# Reading a minibinder interface on a GSKIP domain-containing protein

The surface covered by the binder was mostly one face of a long helix near the end of the target sequence, a GSKIP domain-containing protein from Eucarida (possibly one domain of it). A phenylalanine and several leucines formed a greasy stripe along this helix, with basic residues beside it and tyrosines and acidic residues near one end.

Target sequence: MDDQEERVHDEEEWHVEAAAVIQDVKDCVTQMVISSLPSSNTTIFFNLTTRENNTYCIELTASGFRIVGFKYDDSSQPSEDYYETPYALLDTISPMYRESFSSALAAKLLLLAENRSQDNLDCVD

Starting minibinder, 85 residues: NSPVSPFVLSVVRAILEAMKKFPPADPKVELPKEALRIVLNLMSPQERKQFAEELDKEIERIKKEEKNPELRKNMVQVLKQIKAQ

Backbone model:
């Protein structure tokens, strides 16, 4: 009764969620893949290489994302910090991630401004 | 119920696409203030009003649709900061 939220299909659900996380951040990182560390009905692990080329092993549970190691497939150095989103984790460990929003938005805005200025010059009537 | 300027919609879309690709993890995310100033200076007074109204609509949409409370808070804060420019 108390564990109906953690039924047998939870492990399959974690793999689905892990694939979604990897897809969501693939453009923000050099690599993110599911770790060879064994998953369970409560836990799955990722191996992450940031854009700085730093490596991490990440645990995902109902409590969120947690760094558990600093090389692939290694859970020997668990942090006590949990992150609710992979973005919060990346914001903490990846300076290049922190700059990406501003840089991407600036590029888009400057292109729109250039196109508008050119359109104004070309427009008659 | 005037149609929203295509330029305004393109600017709003650029903001949303950048947040989708690089979701803000901290309300203190650095904004590209010079690029924002350039774009806002190209807007007419009517377009600036439309821009503010479109950002308000997106803020309300995010409050209703984003289920993660921390991401919801950060996205709303980014849009409010942009609106204040």
């Amino acid at each position: 009764m108390d564990d109906q939220e953690e039924r047998v299909h939870d492990e399959e659900e974690w793999h689905v969620e892990a694939a979604a996380v990897i897809q969501d951040v693939k453009d923000c990182v050099t690599q993110m893949v599911i770790s060879s560390l064994p998953s369970s009905n409560t836990t799955i692990f990722f191996n992450l290489t940031t854009r700085e080329n730093n490596t991490y092993c990440i645990e995902l549970t109902a409590s969120g994302f947690r760094i558990v190691g600093f090389k692939y497939d290694d859970s020997s150095q668990p942090s006590e910090d949990y992150y609710e989103t992979p973005y919060a984790l990346l914001d903490t460990i990846s300076p290049m991630y922190r700059e990406s929003f501003s840089s991407a938005l600036a590029a888009k805005l400057l292109l729109l401004a250039e196109n508008r200025s050119q359109d104004n010059l070309d427009c008659v009537d | 119920n005037s149609p929203v300027s295509p330029f305004v919609l393109s600017v709003v879309r650029a903001i949303l696409e950048a947040m989708k690709k690089f979701p803000p993890a901290d309300p203190k995310v650095e904004l590209p203030k010079e690029a924002l100033r350039i774009v806002l200076n190209l807007m007419s007074p009517q377009e600036r009003k439309q821009f503010a109204e479109e950002l308000d609509k997106e803020i309300e949409r995010i409050k209703k649709e984003e289920k993660n409370p921390e991401l919801r808070k950060n996205m709303v804060q980014v849009l409010k900061q942009i609106k204040a420019q």

The binder's first two helices lay along target L105, L109 and L112, while the loop between them reached around target F101 toward Y87. Binder E17 and E47 formed salt bridges with target K108 and R116, respectively.

Each step below altered the parent, meaning the best design up to that point, and was compared with it. All structures and binding effects came from computation rather than measurement.

## Step 1

The substitutions were S to A at position 10 and E to P at position 30. Computed binding stayed about level, and the parent was kept. In helix 1, alanine rested against target L112 as serine had. In the loop, proline only grazed the target around F101 and S102, much like the glutamate it replaced.

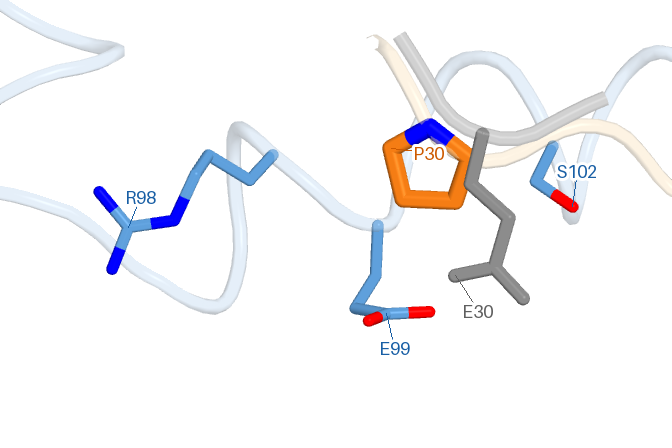
E to P at position 30 near target R98, E99 and S102, with the old side chain gray, the new one orange and target residues blue. In every panel, a dashed line is a polar contact in that particular model; the description keeps to bonds found in a majority of the models.

## Step 2

This step combined A to G at position 14, A to Q at position 25 and E to H at position 47. Computed binding went down sharply, and the set was discarded. In the parent, these positions had met target K108, the patch around Y87, and R116, respectively. The variant could not be placed reliably, so its contacts were unknown. Glycine may have loosened helix 1, glutamine may have crowded the loop, and a mostly neutral histidine could hardly have preserved the salt bridge.

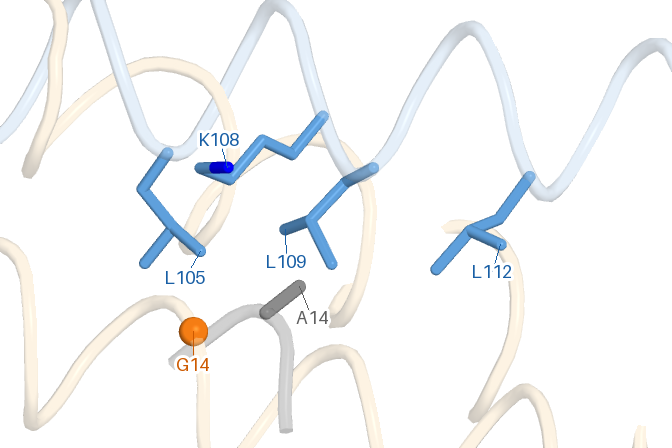
A to G at position 14, overlaid on the parent's pose beside target L105, K108, L109 and L112.

## Step 3

Four substitutions came together: F to S at position 7, I to R at position 15, L to Y at position 31 and N to H at position 68. They were expected to reduce affinity greatly and were dropped. No dependable complex emerged. Binder F7 had covered target L112 and R116, and binder I15 had met target L105. Putting polar or charged groups against that greasy stripe was a plausible cause, though the two loop substitutions could have contributed.

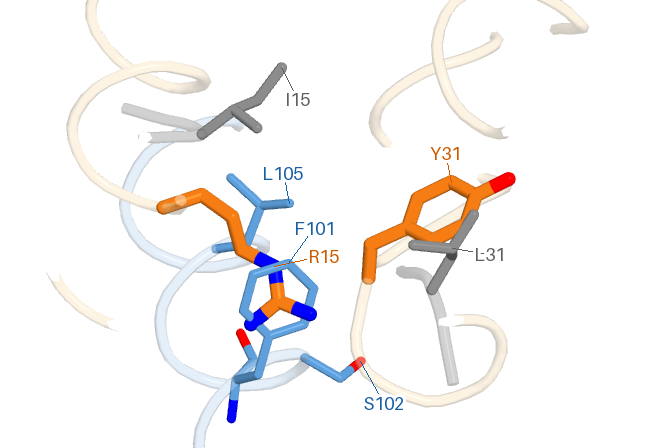
I to R at position 15 and L to Y at position 31, overlaid on the parent's pose near target F101, S102 and L105.

## Step 4

With A to L at position 25 and E to Q at position 47, computed binding went down, so the parent stayed. The loop alanine had nestled against target Y87, A88 and D91, whereas the larger leucine retained only Y87. In helix 3, the salt bridge to target R116 became a hydrogen bond. Either a poorer fit or the lost charge pairing might have outweighed a new backbone hydrogen bond between binder L42 and that arginine.

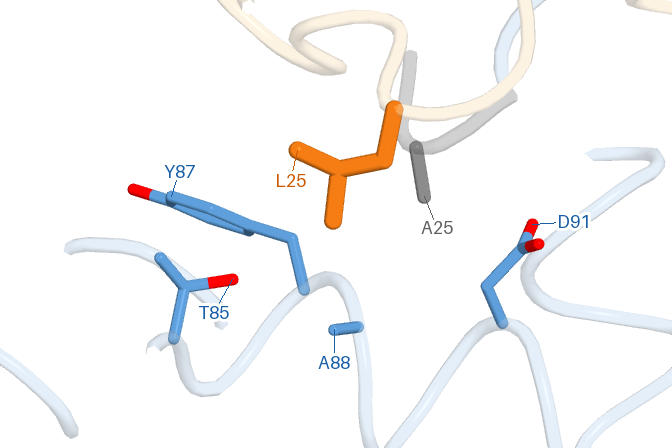
A to L at position 25, with target T85, Y87, A88 and D91.

## Step 5

Next came E to K at position 17 and N to G at position 68. Predicted affinity was essentially unchanged, and neither was adopted. Helix 1 traded its salt bridge with target K108 for a pair of nearby positive charges, and glycine gave up a faint contact with target E84 and T85. The tolerated charge reversal suggested that this bridge contributed little, as often happens when water screens surface charges.

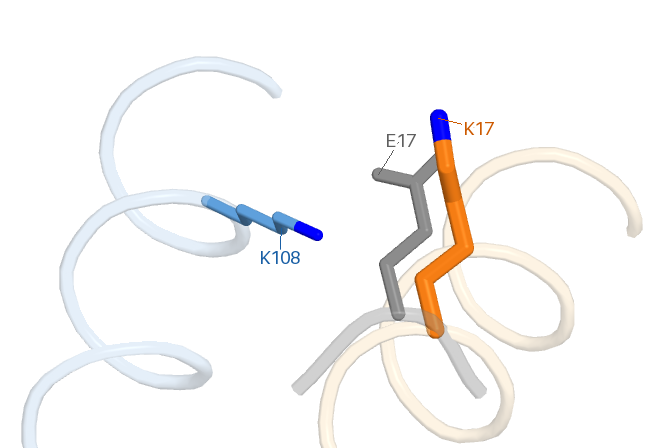
E to K at position 17, beside target K108.

## Step 6

The variant carried K to Q at position 21, E to P at position 30, L to K at position 36 and Q to E at position 77. Computed binding went up, and it became the parent.

The contacts did not explain the gain. Binder position 21 eased away from target D27, position 36 left target L109, position 30 remained marginal, and position 77 made no lasting contact before or after. Some packing on target A88 and L110 also disappeared. Proline may have stiffened the loop, but it had brought no evident benefit in step 1.

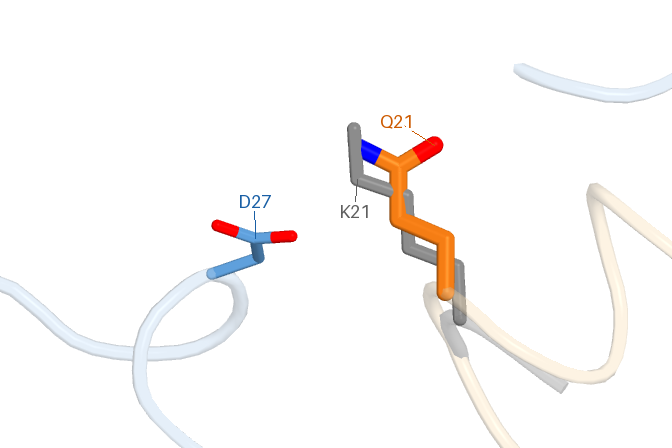
K to Q at position 21, beside target D27.

## Step 7

The loop received F to M at position 22, V to D at position 29 and P to T at position 30. A large fall in computed binding followed, and the parent was retained. Binder F22 had sat among target D27, C28, S100, F101 and A104, with binder V29 also against F101. The variant had no trustworthy pose. Flexible methionine may have been a poor replacement for a flat ring, and aspartate beside a phenylalanine would have been costly to strip of water.

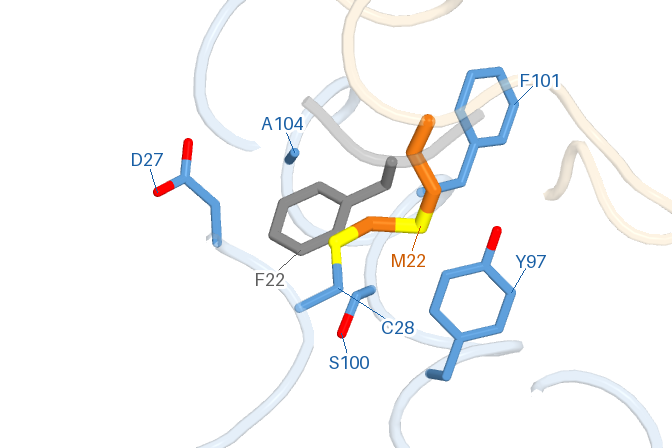
F to M at position 22, among target D27, C28, Y97, S100, F101 and A104.

## Step 8

Here S to A at position 10 was paired with N to Q at position 68. The pair was expected to enhance affinity, and both were carried forward. Alanine, which favors helices, kept the contact with target L112. In the loop before helix 4, asparagine had only brushed the target, but glutamine, longer by one methylene, hydrogen-bonded to target E84 and leaned on T85. That added reach was the likelier explanation, although it was not tested alone.

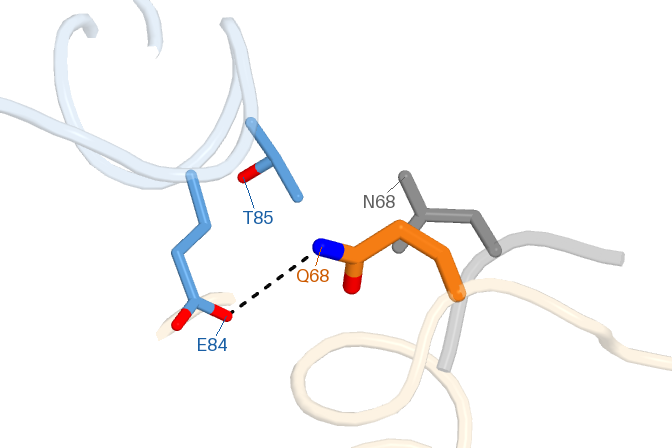
N to Q at position 68, with target E84 and T85.

## Step 9

After S to P at position 2 and D to N at position 26, computed binding hardly moved, and the parent stood. Position 2 stayed out of the interface. Loop position 26 went from slight contact with target D91 to a hydrogen bond with it. Replacing an acid with an amide beside another acid was chemically reasonable, yet the new bond brought no clear overall gain.

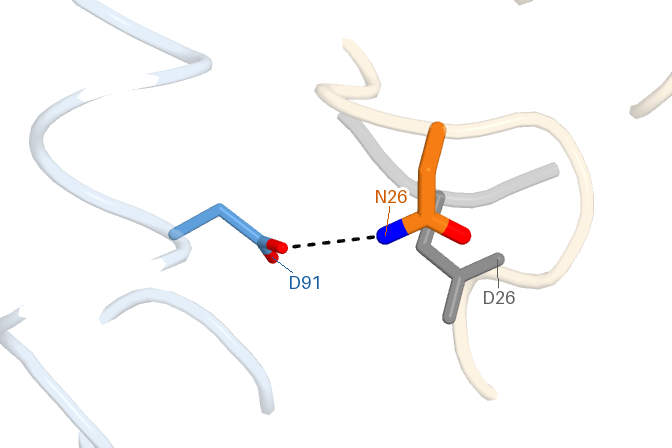
D to N at position 26, beside target D91.

## Step 10

This step introduced I to M at position 15, F to H at position 22, V to F at position 29 and I to F at position 38. Computed binding dropped steeply, and none was kept. The original residues had met target L105, the site around F101 and A104, the edge of F101 and S102, and A113, respectively. Their replacements could not be positioned with confidence. As in step 7, losing binder F22 was a suspect, since histidine is smaller and more polar, but the new phenylalanines might also have crowded the interface.

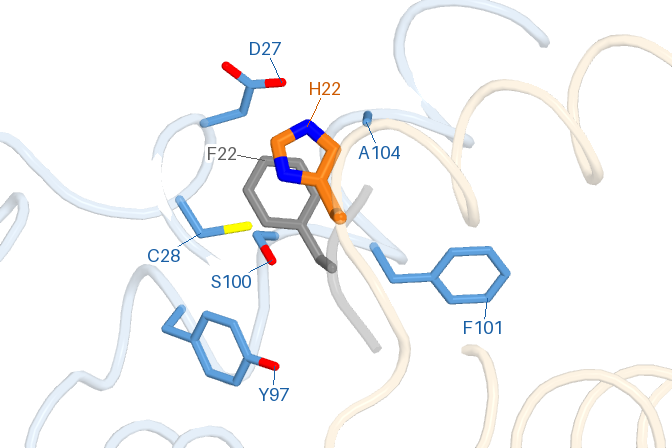
F to H at position 22, among target D27, C28, Y97, S100, F101 and A104.

## Step 11

The substitutions P to S at position 3, K to R at position 28 and A to E at position 35 were expected to reduce affinity, so they were left behind. Neither loop position engaged the target before or after. In helix 2, glutamate extended position 35's contact from target L109 to A106 and L110 as well, and binder L31 gained contact with target F101. Placing a charge against nonpolar side chains may have cost more than the wider contact returned.

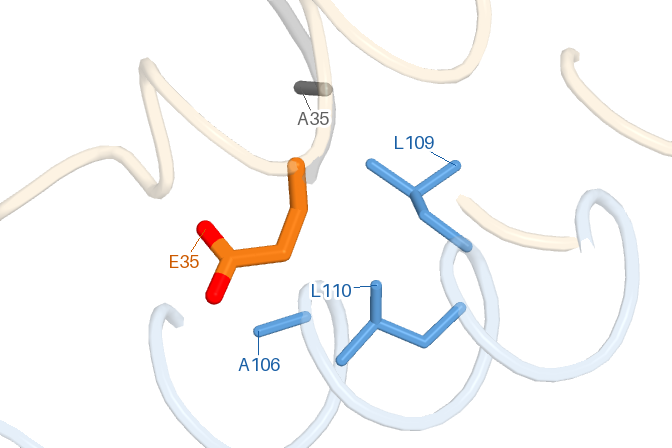
A to E at position 35 near target A106, L109 and L110, with the parent overlaid on the new pose.

## Step 12

The next variant had A to S at position 10, V to A at position 29, A to P at position 35 and Q to N at position 68. Its computed binding was far lower, and it was rejected. Serine still met target L112, but position 29 lost its light touch on target F101 and S102, and position 68 lost its hydrogen bond to target E84. Proline contacted target A106, L109 and L110, yet it lacks a backbone amide hydrogen and may have strained helix 2.

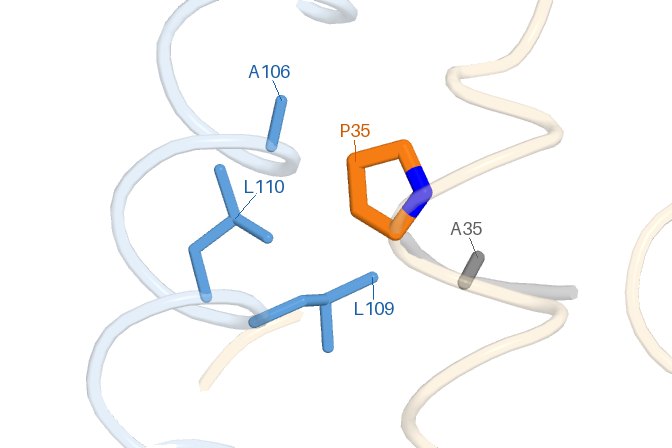
A to P at position 35 near target A106, L109 and L110, with the parent superimposed on the new pose.

## Step 13

With K to N at position 28 and K to I at position 36, computed binding went down, and the parent remained. Loop position 28 had no persistent target contact in either form, while the isoleucine in helix 2 gained only a glancing one with target L109. These contacts offered no clear reason for the decline.

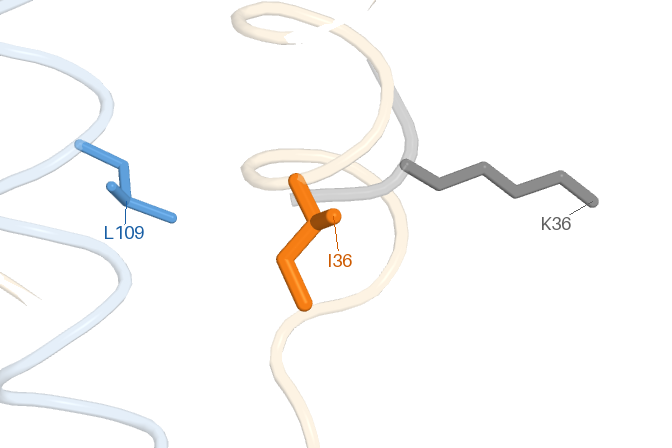
K to I at position 36, beside target L109.

## Step 14

This step joined D to N at position 26, K to I at position 36 and M to Y at position 75. Predicted affinity rose, and all three entered the new parent. Position 26 still skimmed target D91, isoleucine just reached target L109, and position 75 in helix 4 stayed off the target. Elsewhere, binder P24 settled against target F101.

The first two substitutions had appeared without benefit in steps 9 and 13. Tyrosine may therefore have helped indirectly, perhaps by adjusting the binder's own packing, but an effect of the combination was also possible.

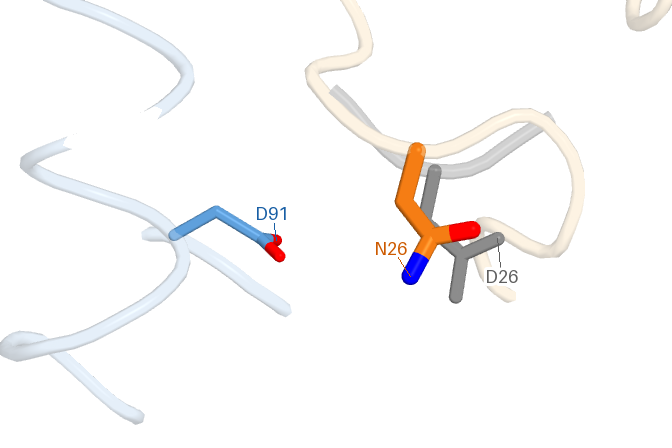
D to N at position 26, shown with target D91.

## Step 15

Together, I to Y at position 38 and Q to N at position 68 lowered computed binding and were not retained. In helix 2, tyrosine pressed on target A113, which isoleucine had only grazed, and binder L31 gained contact with target F101. The shorter amide at position 68, however, lost the hydrogen bond to target E84 and the packing on T85. That loss may have dominated, though the bulky tyrosine could have carried its own cost.

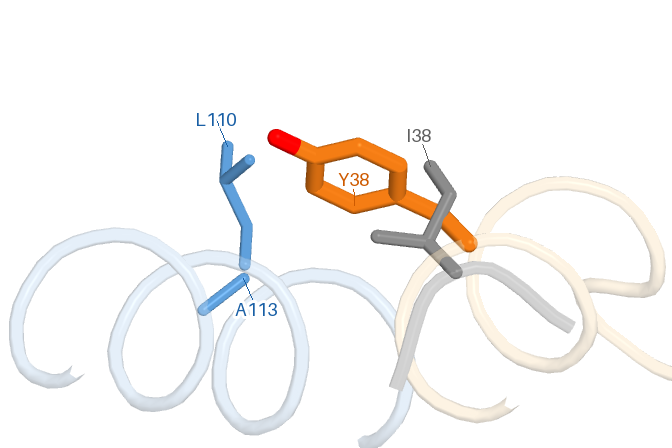
I to Y at position 38, with target L110 and A113.

## Step 16

The substitutions were A to G at position 25 and I to E at position 38. Computed binding held roughly steady, leaving the parent in place. Glycine loosened the contact with target Y87 and D91, and binder Q21 and F22 lost their hold on target D27. Meanwhile, binder E38 and V39 closed on target A113, and binder L42 on target R116. Gains at one end of the interface may have balanced losses at the other.

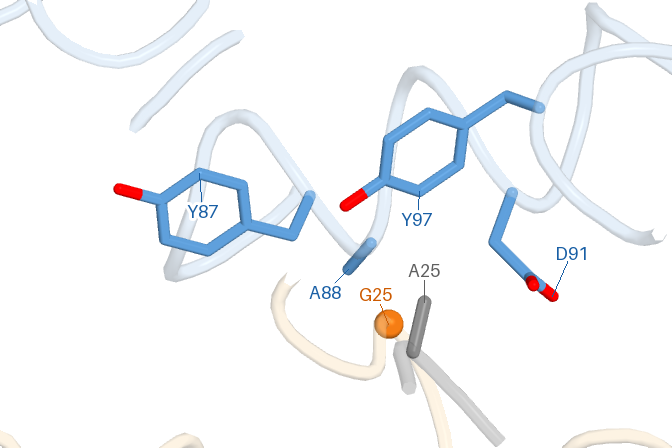
A to G at position 25, with target Y87, A88, D91 and Y97.

## Step 17

Two starting residues returned through P to E at position 30 and Q to N at position 68. This was expected to reduce affinity, and the parent was kept. Position 30 remained at the fringe, near target F101 and S102, while position 68 let go of target E84 and T85. As in steps 12 and 15, shortening the glutamine accompanied a decline, although a more flexible loop without proline might also have mattered.

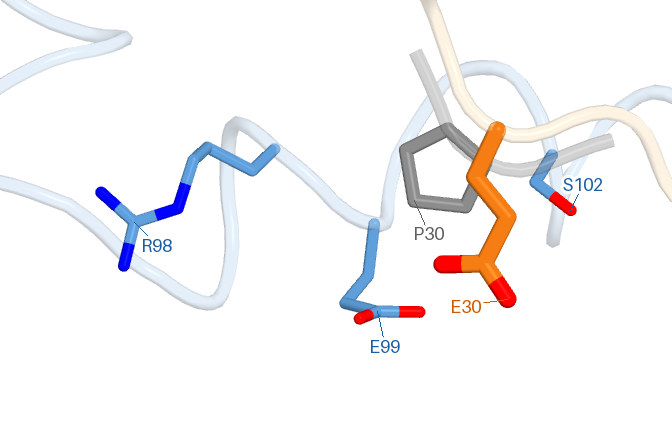
P to E at position 30, near target R98, E99 and S102.

## The resulting design

The best design was the one from step 14. Its computed binding was far above that of the start, and its interface was predicted with confidence. It had acquired Q21, P30 and E77 in step 6, A10 and Q68 in step 8, and N26, I36 and Y75 in step 14.

Final sequence: NSPVSPFVLAVVRAILEAMKQFPPANPKVPLPKEAIRIVLNLMSPQERKQFAEELDKEIERIKKEEKQPELRKNYVEVLKQIKAQ

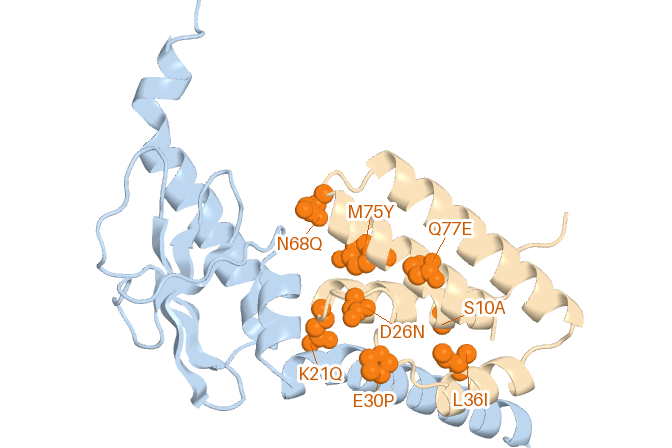
The whole final complex, with the target pale blue, the binder pale orange and side chains that differ from the start as orange spheres.

## What the target wanted from a binder

The predictions favored a nonpolar cover over the target's long helix. Binder F7 and A10 met target L112, binder I15, A18 and P32 met target L105, and binder A35 and V39 met target L109. Target F101 was surrounded by binder A18, M19, F22, P24, V29 and V78. Because substitutions always came in groups, individual preferences remained inferences, but the results pointed to phenylalanine at position 22, hydrophobic residues at 7, 15 and 29, a small residue at 25 and alanine at 35.

At the rim, the predictions favored glutamine at binder position 68, long enough to reach target E84 and T85, and possibly an acid at position 47 facing target R116. The salt bridge to target K108 appeared dispensable. The substitutions to avoid were those that put charges against the greasy stripe, replaced binder F22, or introduced glycine or proline where the binder's helices lay on the target.